Antibody variants against the bacterial disulfide-bond oxidoreductase YfcG

The target, YfcG: MTLKIYGAPRSRAFRVLWAAEELGIPYEHIPTDFQDGSKKPEFLAINPNGRIPAIDDGGFHLFESLAITMYLAKKHGGAKLYPATPEAEACLWQWSLWGANEIELPLVQWIGNRYVLPPDKRSETIAAEAEAKLPRPLAVLDAHLANRQYMVGDAFTIADLNVASLLYTAWFNKADLSRWPNVKAWLDRILARPGALKARKLREV

The starting antibody Fv: VH: QITLKESGPTLVKPTQTLTLTCTVSGFSLEYSGVHWIRQPPGKALEWLGVIYSDDNKLYNAAFMSRLTITKDNSKNQVVLTMNNMDPVDTATYYCARALDVNPQLGYWGQGTLVTVSS VL: DIQMTQSPSSLSASVGDRVTITCKASQDISAFVAWYQQKPGKAPKLLIYDASTRYTGVPDRFSGSGYGTDFTFTISSLQPEDIATYFCQQSYRRTGTFGQGTKLEIK

The site on YfcG centres on a loop running from N147 to F156. Around it lie loop residues A79, K80, T85 and R193, and helix residues E87, A88, C91 and R189. Antibody residues are marked HC for heavy chain or LC for light chain, numbered sequentially along each, and unmarked residues belong to the target. All structures and binding outcomes here are computed, and none has been measured.

What happens when HC S53M and HC N56E are made together in CDR-H2? Predicted binding is sharply reduced, and the starting design stays. The original serine lightly touches Y150 and F156, and the asparagine brushes Q149 and R189. The candidate cannot be placed reliably on the target. Longer side chains may crowd this surface, but neither swap can be blamed alone.

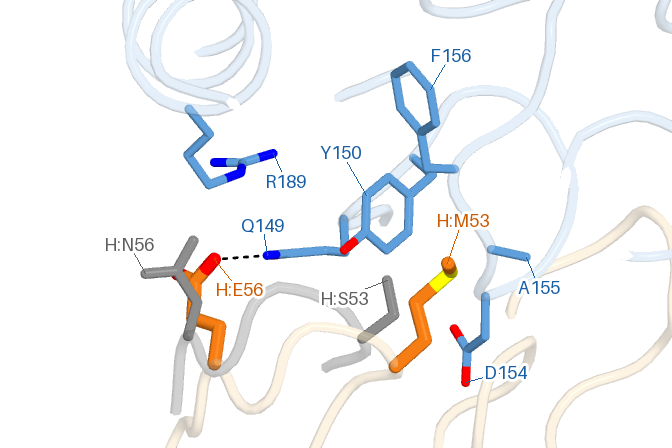
HC S53M and HC N56E near Q149, Y150, F156 and R189, with old side chains gray, new ones orange and target residues blue. These views use one predicted model apiece and draw its polar contacts as dashes; only those that persist from model to model count as bonds in the text.

How does HC G33H in CDR-H1 fare? This candidate is far less likely to bind, by the model, and is dropped. The glycine just reaches D154, while the histidine version has no dependable binding arrangement. There is probably too little room here for a ring.

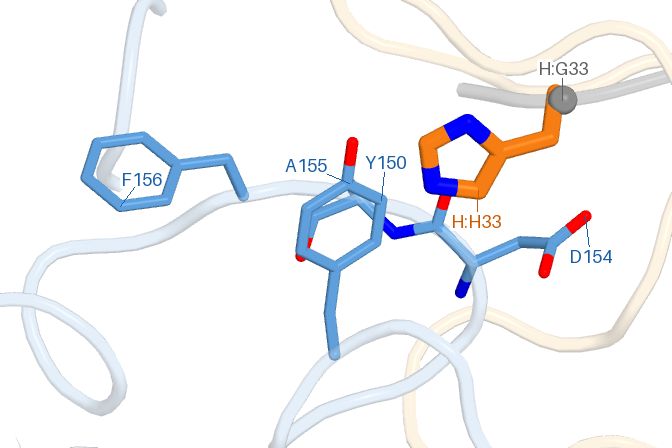
HC G33H laid onto the earlier design's pose, beside Y150, D154 and A155.

What does HC Y31F do in the same loop? Predicted binding is unchanged, so tyrosine stays. Tyrosine rests against K80, and phenylalanine against both A79 and K80, while a backbone hydrogen bond between HC D100 and G153 is lost. The tyrosine hydroxyl appears dispensable.

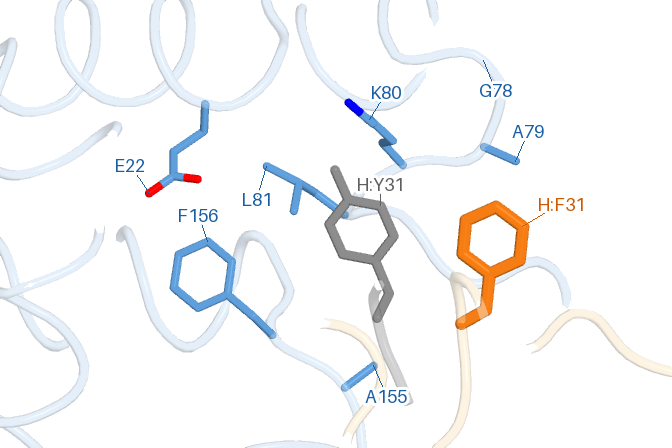
HC Y31F beside A79, K80 and L81.

What follows from HC S53W in CDR-H2? The swap is predicted to be strongly deleterious and is set aside. Serine sits lightly against Y150 and F156, but tryptophan yields no convincing complex. Both candidates with a larger residue here fare badly, which suggests a tight space.

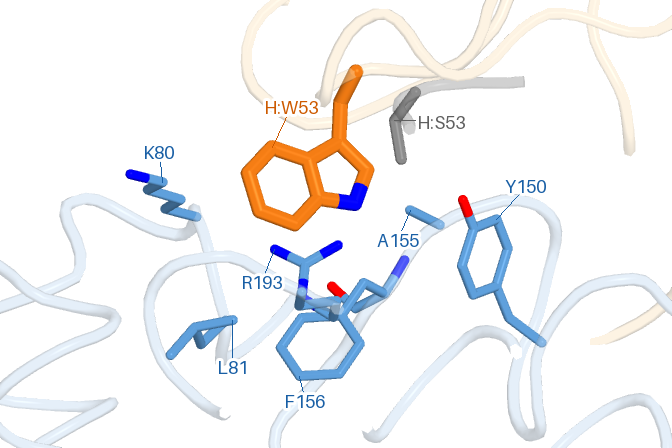
HC S53W near Y150, A155, F156 and R193.

What is the effect of HC Y31V in CDR-H1 with HC A98S in CDR-H3? Predicted binding is improved, making this the best design so far. Valine lies against A79, where tyrosine lay against K80. Alanine only packed against D154, whereas serine offers a hydroxyl and hydrogen-bonds to it. Either change could matter, and this comparison cannot separate them.

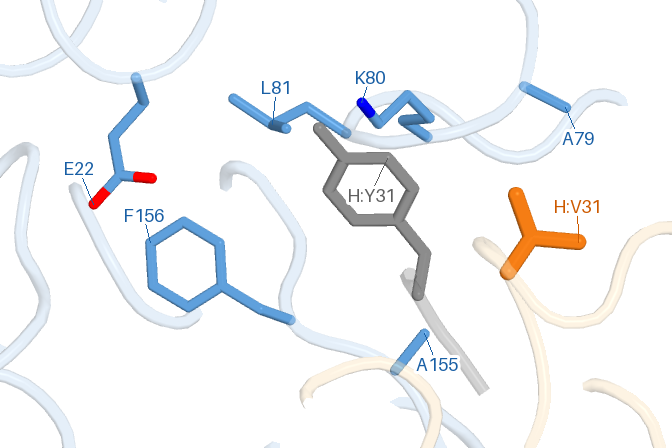
HC Y31V beside A79, K80 and A155.

How do HC V31N and HC H35Y, both in CDR-H1, affect that design? The pair is predicted to be beneficial and is carried forward. Asparagine keeps valine's contact with A79 and adds a hydrogen bond to its backbone. Tyrosine hydrogen-bonds to D154, as histidine did, and also packs against it. Elsewhere, HC S53 gains hydrogen bonding to the D154 backbone, and HC V101 loses its backbone bond to G153. The credit belongs to the pair.

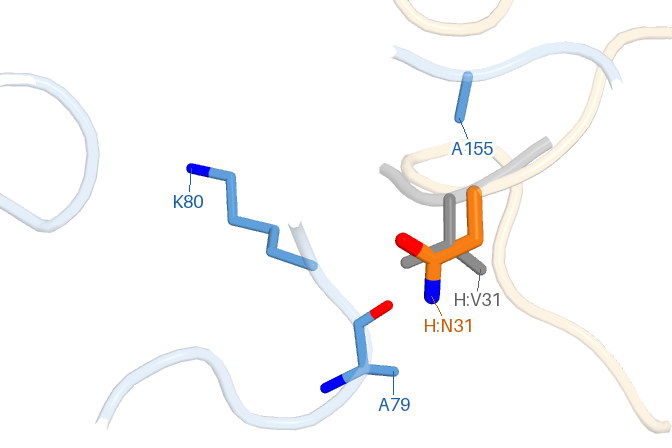
HC V31N beside A79, K80 and A155.

What about HC Y52F in CDR-H2? It is predicted to be neutral, and tyrosine is retained. Either ring lies against Q149, Y150 and D154, so the aromatic surface probably matters more than the hydroxyl.

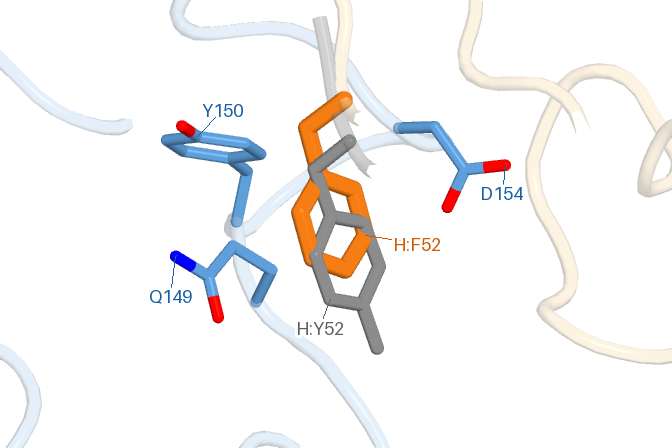
HC Y52F beside Q149, Y150 and D154.

What comes of HC S98F in CDR-H3? The candidate is about as likely to bind as the best design so far, by the model, and serine stays. Phenylalanine replaces the hydrogen bond to D154 with packing. The HC G33 backbone gains hydrogen bonding to D154 and HC P103 settles against R148, but HC N31 and HC S53 lose their bonds to A79 and D154, respectively. These gains and losses may cancel.

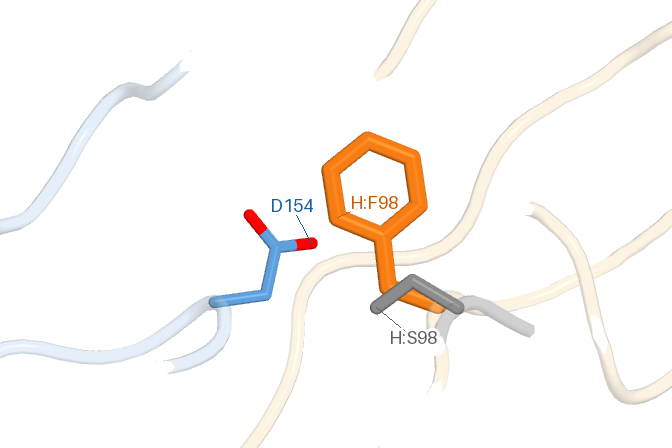
HC S98F beside D154.

How does the design respond to HC E30Q in CDR-H1 with HC V101N in CDR-H3? Predicted binding is greatly reduced, and neither swap is kept. The glutamate only grazes K80 and A155. The valine nestles among E87, A88, C91 and V152, with its backbone hydrogen-bonded to R148. No trustworthy placement emerges for the candidate. A polar amide in valine's largely nonpolar niche is a plausible cause, although the swaps are not tested separately.

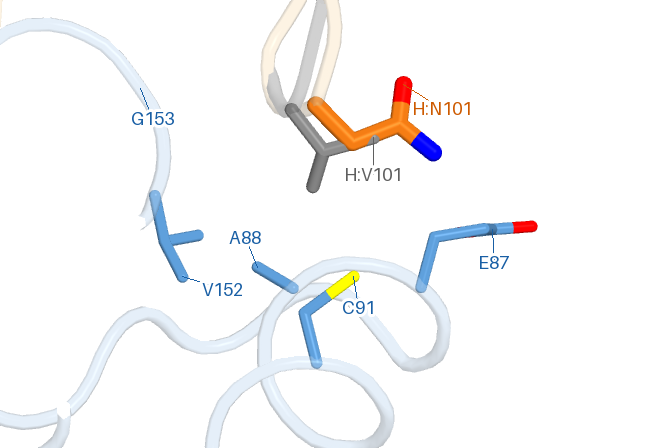
HC V101N laid onto the earlier design's pose, among E87, A88, C91 and V152.

What does LC S91N in CDR-L3 bring? The candidate is more likely to bind, by the model, and becomes the best design so far. Serine and asparagine both hydrogen-bond to N147 through their backbone. The only added contact is in the other chain, where HC E30 meets A79, so the contacts do not readily explain the gain.

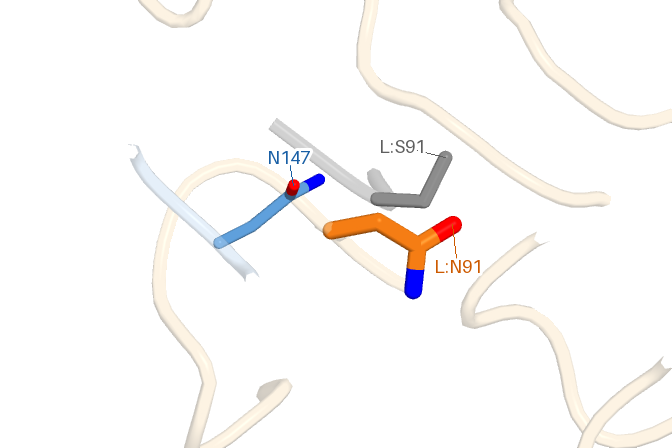
LC S91N beside N147.

What happens with HC V101H and HC P103D in CDR-H3? Together they are predicted to be highly deleterious, and both are discarded. Valine fits against E87, A88 and C91, and proline skims N147 and R148. With the swaps, the binding arrangement becomes uncertain. Histidine may be too large or polar for valine's place, and losing proline may loosen the loop, but their shares are unknown.

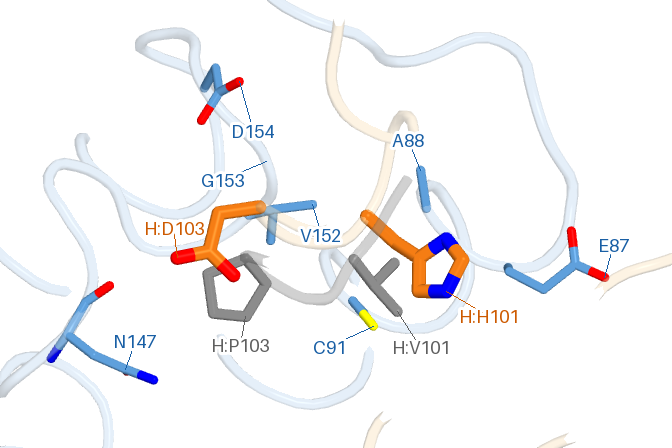
HC V101H and HC P103D near E87, A88, C91 and N147.

How does HC D100E in CDR-H3 combine with LC R94G in CDR-L3? Predicted binding is essentially unchanged, and the pair is not adopted. Both acids pack against T85, but glutamate avoids aspartate's close approach to the negative E87. Glycine gives up arginine's packing along N147, R148 and Q149 and its hydrogen bond to Q149, while removing a positive charge near R189. LC F32 gains contact with N147. Relief of charge repulsion may offset the lost contacts.

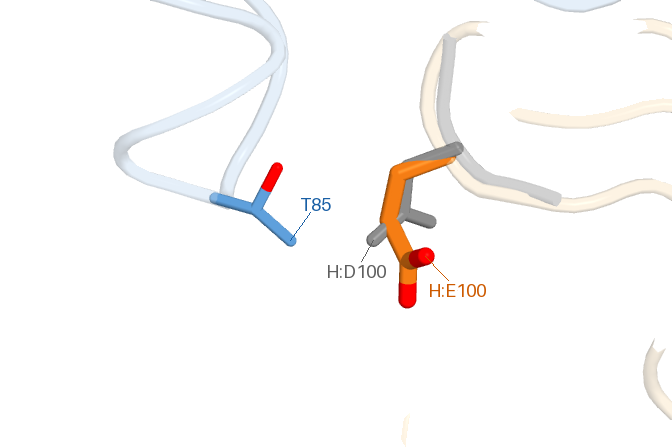
HC D100E beside T85.

What does HC S98A, a return to the starting residue in CDR-H3, do? It is predicted to be neutral, and serine remains. The hydrogen bond to D154 gives way to faint contact, so that bond seems to contribute little. This hints that the earlier paired gain owed more to HC Y31V, though the surrounding design has since changed.

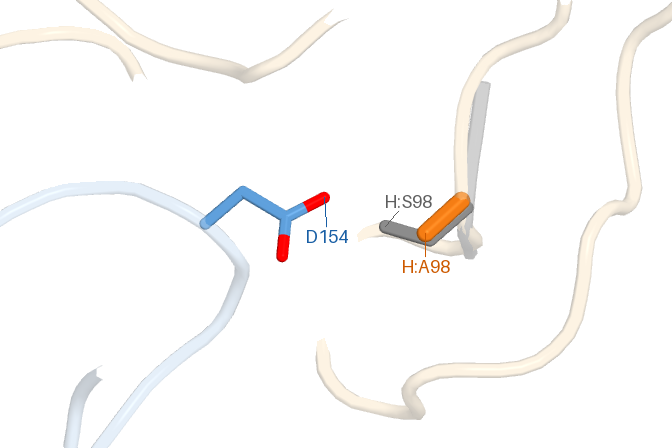
HC S98A beside D154.

Where does LC Y92V in CDR-L3 lead? Predicted binding is unchanged, so tyrosine is kept. Both side chains make only glancing contact with A146 and N147, as might be expected at a tolerant edge. HC P103 gains packing with R148, and LC F32 with A146 and N147, while HC D54 loses it with Y150, and LC R94 with N147.

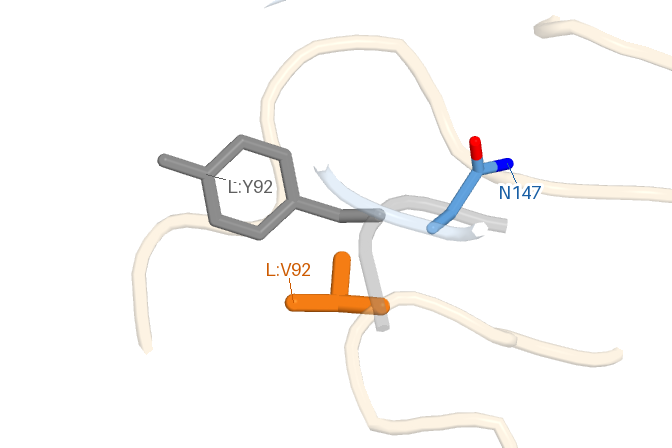
LC Y92V beside N147.

What is the result of HC Y35H, a return to the starting residue in CDR-H1? Predicted binding is improved, and the swap is kept. Histidine holds the hydrogen bond to D154 without tyrosine's extra packing. HC V101 regains its backbone bond to G153, and LC F32 comes against N147, perhaps because the smaller ring lets the loops seat better. In hindsight, HC V31N probably drove the gain it shared with HC H35Y, although HC N31 shows no steady contact in this complex.

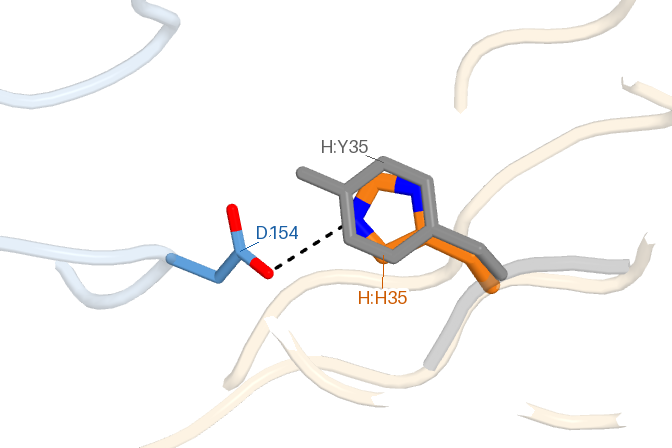
HC Y35H beside D154.

This last candidate is the best overall. It differs from the start by HC Y31N, HC A98S and LC S91N, and by the model it is far more likely to bind, with a confidently predicted interface.

Its sequence: VH: QITLKESGPTLVKPTQTLTLTCTVSGFSLENSGVHWIRQPPGKALEWLGVIYSDDNKLYNAAFMSRLTITKDNSKNQVVLTMNNMDPVDTATYYCARSLDVNPQLGYWGQGTLVTVSS VL: DIQMTQSPSSLSASVGDRVTITCKASQDISAFVAWYQQKPGKAPKLLIYDASTRYTGVPDRFSGSGYGTDFTFTISSLQPEDIATYFCQQNYRRTGTFGQGTKLEIK

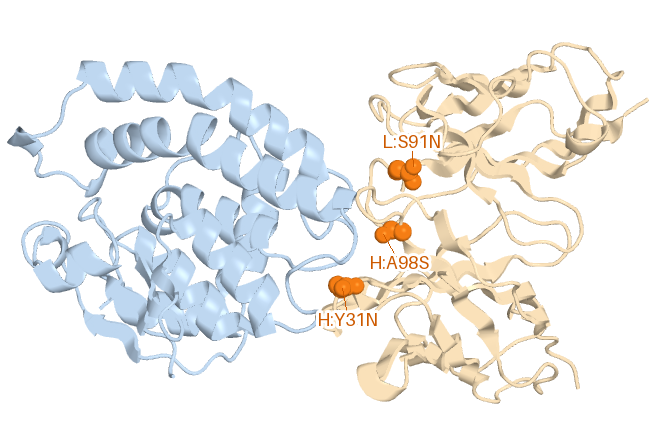
The whole final complex, with the target pale blue, the antibody pale orange and side chains that differ from the start as orange spheres.

The predictions favor a binder that grips the target loop from N147 to A155. D154 takes hydrogen bonds from HC H35, where histidine is preferred to tyrosine, and from HC S98 and the HC S53 backbone. An aromatic ring at HC 52, tyrosine or phenylalanine, covers Q149 and Y150. HC D54 and HC N56 hydrogen-bond to Y150, and HC D54 forms a salt bridge with R193. A compact, nonpolar valine at HC 101 appears to suit the patch at E87, A88 and C91, while HC N102 and HC P103 engage R148. Asparagine is favored at LC 91, beside N147, and probably at HC 31, near A79.

There is latitude at HC 98, which accepts alanine, serine or phenylalanine, and at LC 92, while HC D100E and LC R94G are tolerated together. The predictions favor keeping HC 33 and HC 53 small. On the less certain evidence of paired swaps, they also favor avoiding polar replacements for HC V101.